# Substitutions in a minibinder against a DUF3151 domain-containing protein

The target was a DUF3151 domain-containing protein from Actinomycetes.

Target sequence: MEKKDLLAPPPVKLPEEPDLTAATPEDAAIAHPASPTVWAELAELALERHDAPTVAYAYARTGYHRGLDMLRKNGWKGWGPVPFSHEPNRGVLRAIAALAKAAHLIGEEDEYERLTTMLVDADPSVAEELLR

Starting binder sequence: SKKKKKEKEEQEKIEEIKRLRRVIKAYEEKKDRYKDALEESKKKEDRNELKEQIKELKKLIKKAEEEIDEIKN

Modelled complex:
Amino acid sequence: MEKKDLLAPPPVKLPEEPDLTAATPEDAAIAHPASPTVWAELAELALERHDAPTVAYAYARTGYHRGLDMLRKNGWKGWGPVPFSHEPNRGVLRAIAALAKAAHLIGEEDEYERLTTMLVDADPSVAEELLR
Amino acid sequence: SKKKKKEKEEQEKIEEIKRLRRVIKAYEEKKDRYKDALEESKKKEDRNELKEQIKELKKLIKKAEEEIDEIKN
């Protein structure tokens, strides 16, 4: 935190994503590689299946960067509300949470703390649940 | 086998408490930033919004602290 925030910026509301329906999550990511949602889904599945943590990490990192690109394109200034209640925002928030979990699994604890703080900053109401 | 299962359950509790404490730390930091912003804010609508956000953060902290207590007991 470089300076004290006087007022929070307005909530970021990402545009609607295209139809992401595909035969498999991998097919969805191939068809829509710029979507944070498709990469978050892959990361979450890798975590659930206990795949190698680096697999989950790679998927989550990809979704994280795709999501941050979209946030910056849509007015995000590096901080402030990104409400989960706005469905198009859910992909980037899920990617942040999945990356935090994957970072924790590989022992990247400073990154885990940074991502936890980022998620709470974006939407504190869902941060604890998404990080379970 | 019974001993190993009990040790795994205790380790899982320790990790869950650590996770909740990390989230609480992030809630506290955000709450402090909003309290600082409230001291600088002059518009009624902005002040009311900050107060509501601070209230919600306090509620989230309390809930997480209660969950820690439940795990310990």

All structures and binding effects reported here were predicted by computation, and none was measured experimentally.

## The binder helices facing target E113 to P124

The first mutant, K25->M + Y27->D + E29->V + L57->P, was predicted to bind far more loosely than the starting sequence. It could not be placed reliably on the target. Originally, binder K25 paired with target E113, while binder Y27 and L57 rested against target P124. Removing these side chains, with proline possibly disrupting helix 2, may explain the loss.

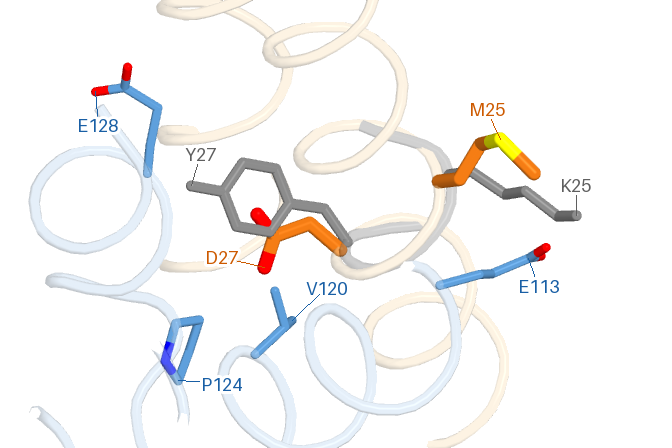
Y27->D and K25->M overlaid on the earlier pose near target E113, V120 and P124, with old side chains gray, new ones orange and target residues blue. Dashes in these pictures mark polar contacts in a single prediction; the discussion ignores those that don't recur across predictions.

R33->K + A37->M + D46->N + E65->Q boosted predicted affinity, and this mutant became the parent sequence. Binder M37 lay against target L6, L7 and W79, where alanine had only grazed L6, suggesting better filling of a hydrophobic patch. Binder position 33 exchanged a salt bridge to target D121 for contact with W79. Binder N46 hydrogen-bonded to target D5, and binder Q65 made no lasting contact. The gain could not be assigned to any one substitution.

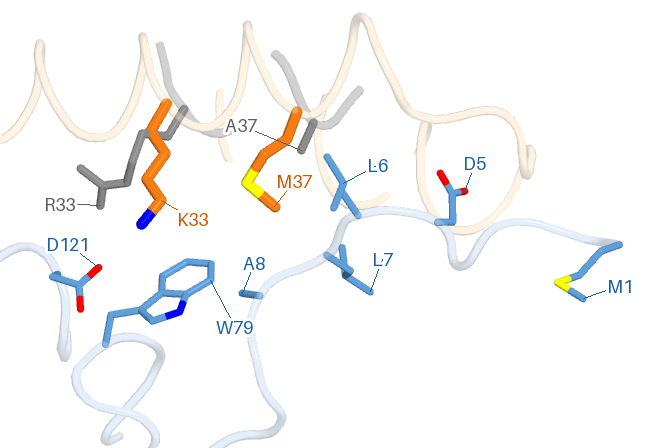
A37->M and R33->K with target L6, L7, W79 and D121.

The predicted effect of E15->F + K25->R + Y27->V + E29->N on binding was neutral, so the parent sequence was retained. Binder F15 replaced a hydrogen bond to target H104 with packing, and binder R25 preserved the salt bridge to target E113. The smaller V27 still reached target V120, but no longer P124.

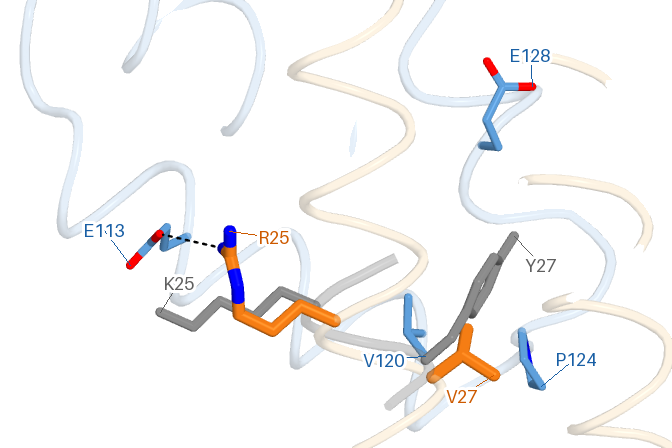
Y27->V and K25->R with target E113, V120 and P124.

## The target's C-terminal region and N-terminal loop

In a word, the prediction for K25->I + K33->E + S41->D + E67->S was neutral, and it was not carried forward. Binder position 25 lost its salt bridge to target E113, and position 41 its hydrogen bond to target D5. Removing the binder's negative charge near target E128 may have compensated.

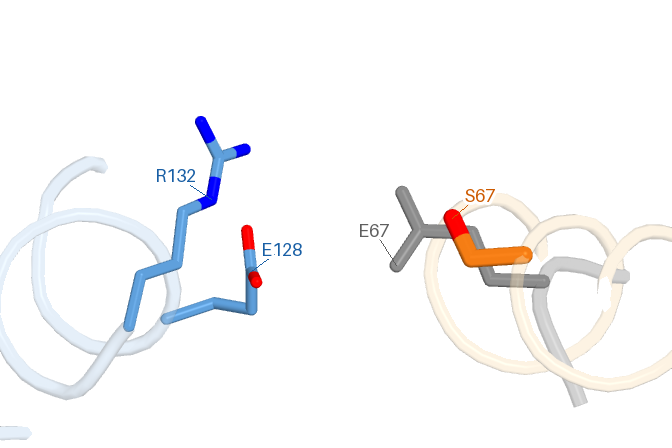
E67->S with target E128 and R132.

The R19->M + K25->E + E29->P + K33->D mutant was modelled as a looser binder than the parent sequence. Binder M19 still lay against target L131 and R132, but lacked arginine's salt bridge and hydrogen bond to E128. The other substituted residues made no stable contacts, and proline may have strained helix 1.

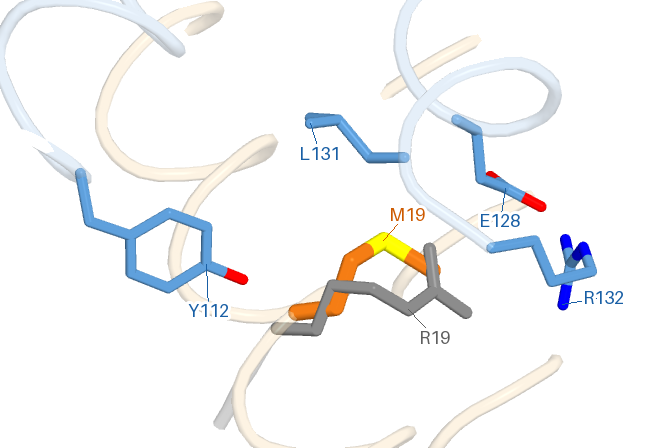
R19->M with target E128, L131 and R132.

A26->I + E67->D severely compromised predicted affinity. Binder I26 touched target T116 and T117 as well as V120, but contacts with target H104, D121 and W79 were lost elsewhere. Since binder D67 kept the same charge near target E128, isoleucine wedging the surfaces apart was a plausible cause, though it was not tested alone.

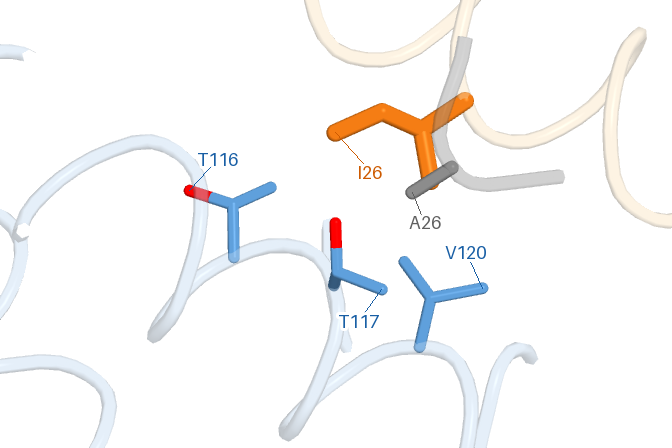
A26->I with target T116, T117 and V120.

The computed effect of K18->H + D36->Y on binding was an improvement, and both substitutions entered the parent sequence. Neither original residue had engaged the target consistently. Binder Y36 now leaned on target L6, plausibly extending the hydrophobic contact, while binder H18 brushed target H104, E109 and Y112.

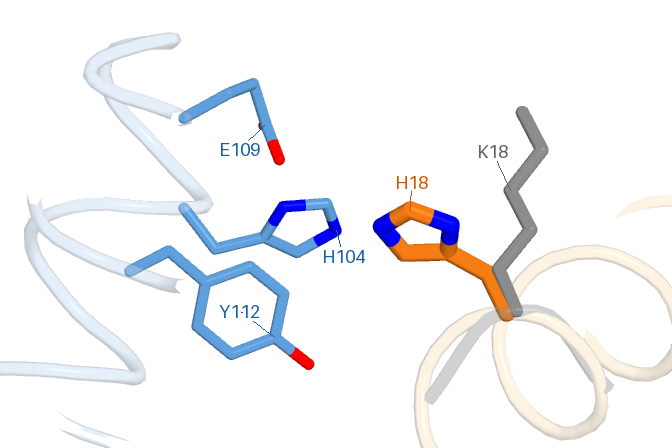
K18->H with target H104, E109 and Y112.

Put briefly, K42->A + L60->Y was predicted to be far worse, with no dependable binding arrangement. In the parent sequence, the backbone of K42 hydrogen-bonded to target D5, and L60 sat against target P124. Tyrosine may have been too bulky there, although this mutant did not separate the substitutions.

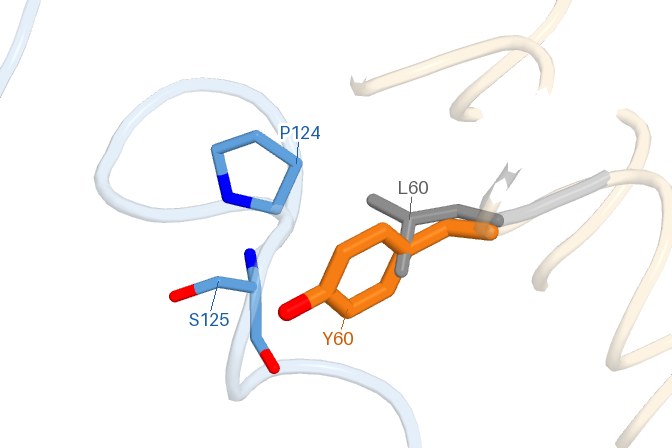
L60->Y overlaid on the earlier pose beside target P124 and S125.

Evaluation of R22->T + E67->K gave a tighter predicted binder, which became the parent sequence. On binder helix 2, K67 turned a like-charge pairing with target E128 into a salt bridge, despite lying near target R132. On helix 1, T22 gave up a salt bridge to target E113 but fitted against Y112, E113 and T116. The shorter side chain may have let the helix settle, as binder V23 and A26 gained contact with target T116 and binder H18 hydrogen-bonded to target E109.

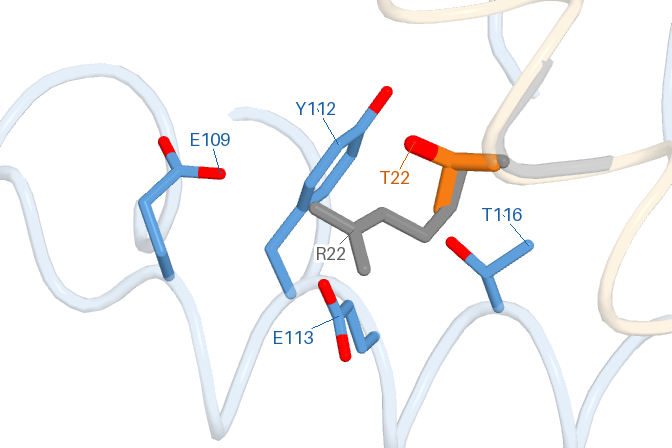
R22->T with target E109, Y112, E113 and T116.

## Binder helix 1 and the connecting loop

E15->Y + R19->E + K33->G + L57->Y sharply reduced predicted affinity, and the modelled complex was unreliable. Binder R19 had paired with target E128, which glutamate would probably repel. Glycine also removed the side chain touching target W79, and binder Y57 may have crowded target P124.

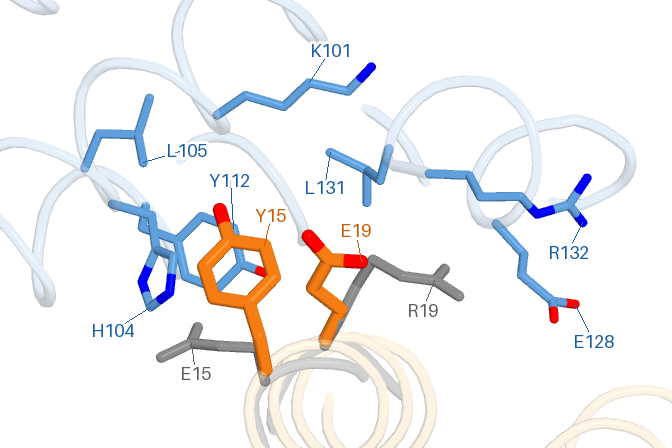
R19->E and E15->Y with target H104, E128, L131 and R132.

Judged against the parent sequence, E29->K + K42->A had a neutral predicted effect and was not kept. Binder position 29 still only skimmed target T117, while the loop lost backbone hydrogen bonds to target D5. Tolerance of K42->A here suggested that L60->Y had driven the earlier loss.

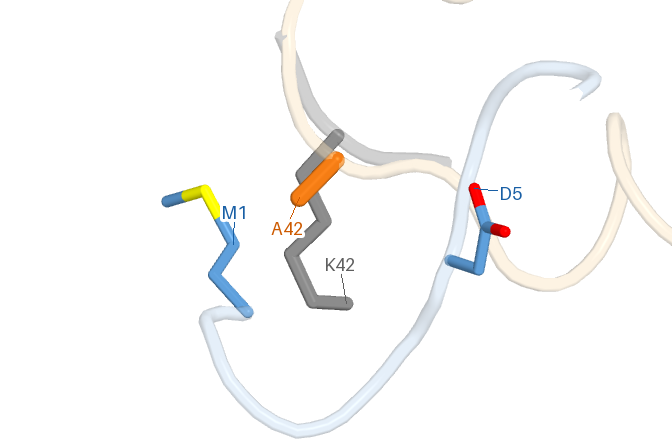
K42->A with target M1 and D5.

The one-word prediction for R19->S + L20->F was worse. Binder S19 merely grazed target Y112, forfeiting arginine's contacts with E128, L131 and R132. Binder F20 lay against target E128 as leucine had, but binder K67 lost its salt bridge to that residue.

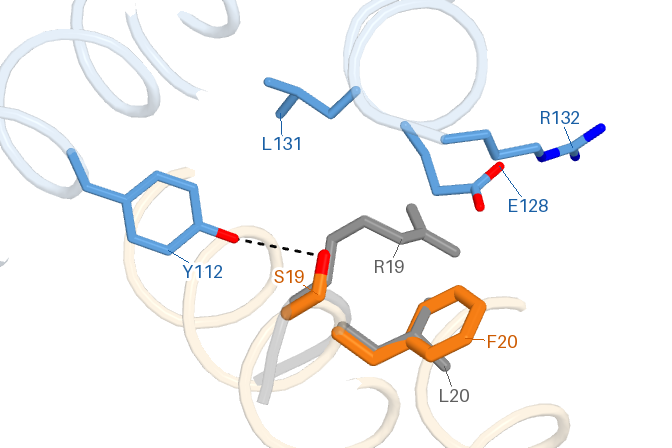
R19->S and L20->F with target Y112, E128, L131 and R132.

The R19->A + K25->N + M37->L + S41->Y mutant was computed to bind much more loosely than the parent sequence. Binder positions 19 and 25 lost their salt bridges, and L37 reached only target L6. Binder Y41 gained contacts with target K3 and L6, but the loop's hydrogen bonds to target D5 disappeared. These losses probably added up.

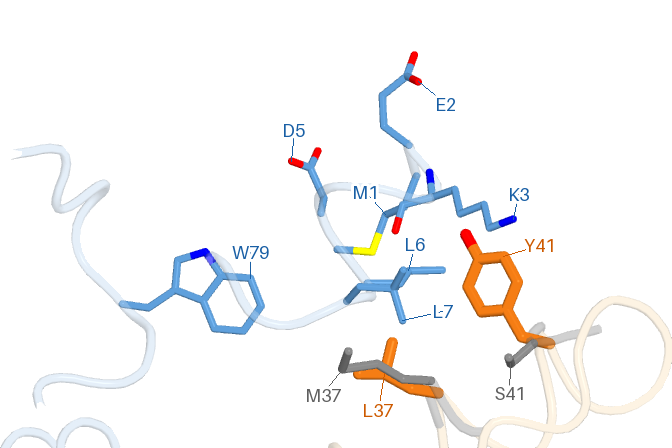
M37->L and S41->Y with target K3, D5, L6, L7 and W79.

A26->G + K33->F strongly compromised modelled affinity, leaving the binder's placement uncertain. Binder A26 had nestled against target T116, T117 and V120, and binder K33 had lain along target W79. Glycine would remove alanine's methyl contact and could destabilize helix 1, while the rigid phenylalanine ring may have fitted poorly beside W79. Neither explanation could be checked without a reliable structure.

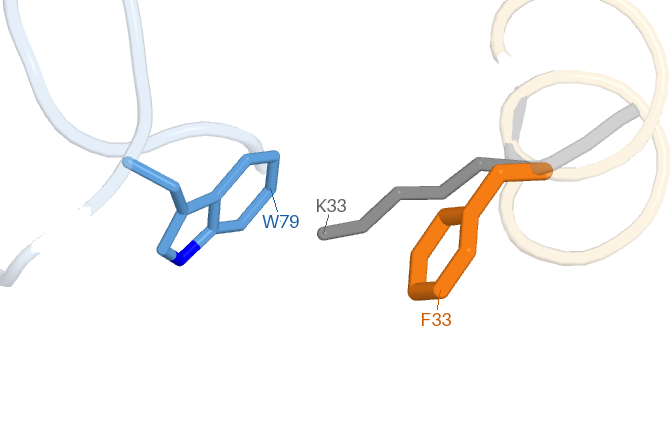
K33->F overlaid on the earlier pose beside target W79.

The predicted effect of R19->K + S41->K on binding was a large reduction. Although still positive, binder K19 did not reproduce the bonds to target E128, suggesting that arginine's reach and hydrogen-bonding geometry mattered beyond charge. The binder loop also lost its hydrogen bonds to target D5, so either substitution could have contributed.

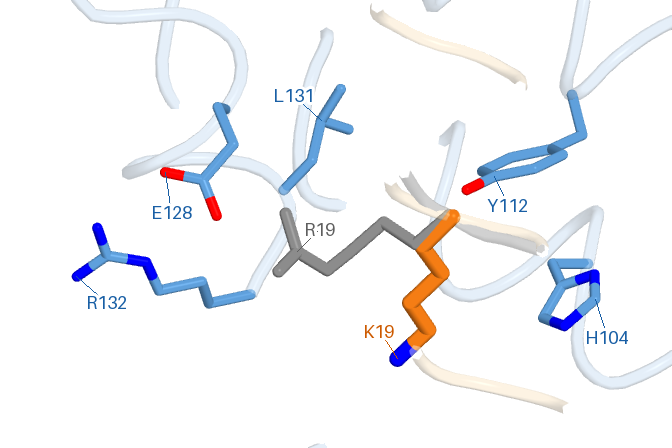
R19->K with target H104, Y112, E128 and L131.

In short, H18->E + E40->R was predicted to be far worse, and no trustworthy complex emerged. Binder H18 had hydrogen-bonded to target E109, so glutamate there would probably have set two negative charges side by side. Binder E40 had rested on target L6, a contact that gave little indication of how arginine would behave.

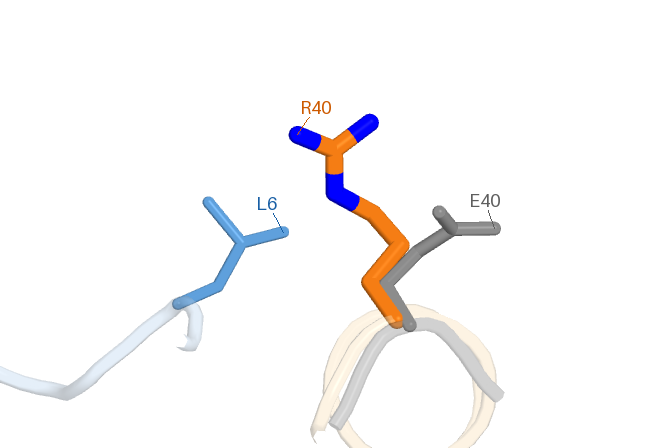
E40->R overlaid on the earlier pose beside target L6.

The L20->F + K25->E mutant was modelled as binding about as tightly as the parent sequence and was not adopted. Binder F20 kept contact with target E128, although binder K67 again lost its salt bridge. Binder E25 faced target E113 with a like charge, suggesting that the former salt bridge there was dispensable. Tolerance of L20->F also pointed to R19->S as the cause of the loss when those two were combined.

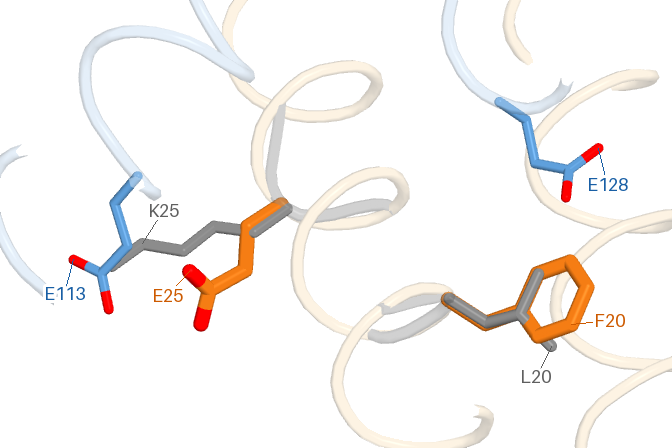
L20->F and K25->E with target E113 and E128.

E29->I + K33->E spared predicted affinity, and the parent sequence stayed unchanged. Binder I29, like glutamate before it, only brushed target T117. Binder position 33 left target W79 and placed a negative charge near target D121, while binder Y27 and K30 each lost contacts. These changes did not explain the neutral result.

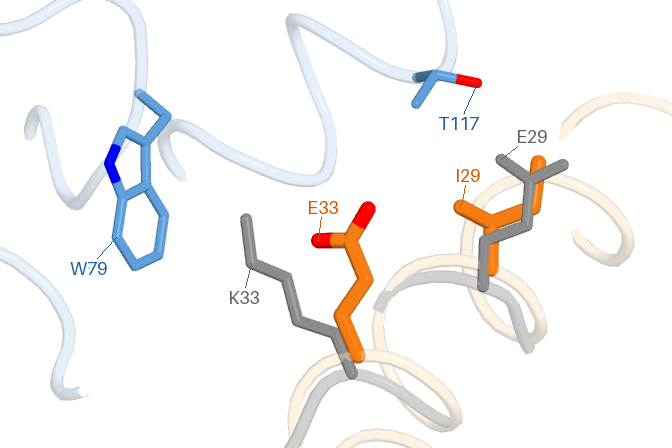
K33->E and E29->I with target W79 and T117.

## The complete interface

The best design combined K18->H + R22->T + R33->K + D36->Y + A37->M + D46->N + E65->Q + E67->K. It was predicted to bind far more tightly than the starting sequence, and its interface was modelled with confidence.

Final binder sequence: SKKKKKEKEEQEKIEEIHRLRTVIKAYEEKKDKYKYMLEESKKKENRNELKEQIKELKKLIKKAQEKIDEIKN

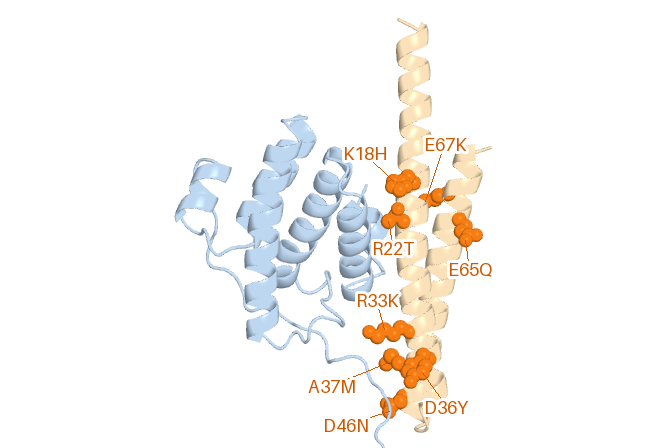
The final complex, with the target pale blue, the binder pale orange and side chains that differ from the start as orange spheres.

The predictions favored a binder whose first helix lay close along the target. Arginine was preferred at binder position 19, where it bonded to target E128, and every mutant that replaced it fared worse, though each carried other substitutions too. Compact side chains at binder T22, V23 and A26 suited the surface around target T116, while binder Y27 and K30 covered target V120 and P124, with K30 also pairing with target D121.

Near the target's N-terminal loop, the favored combinations placed large, mostly hydrophobic side chains, binder Y36 and M37, against target L6, with methionine also reaching L7 and W79. Small polar residues, binder S41 and N46, hydrogen-bonded to target D5. On helix 2, they kept leucines at positions 57 and 60 against target P124 and put a positive charge at position 67 opposite target E128.

The predictions disfavored mutants with glycine or isoleucine at binder position 26, tyrosine at 57 or 60, proline within either helix, or acidic residues at 18 or 19 facing the target's glutamates. Binder positions 25, 29 and 33 were more forgiving, each accepting a charge reversal with little change in predicted binding.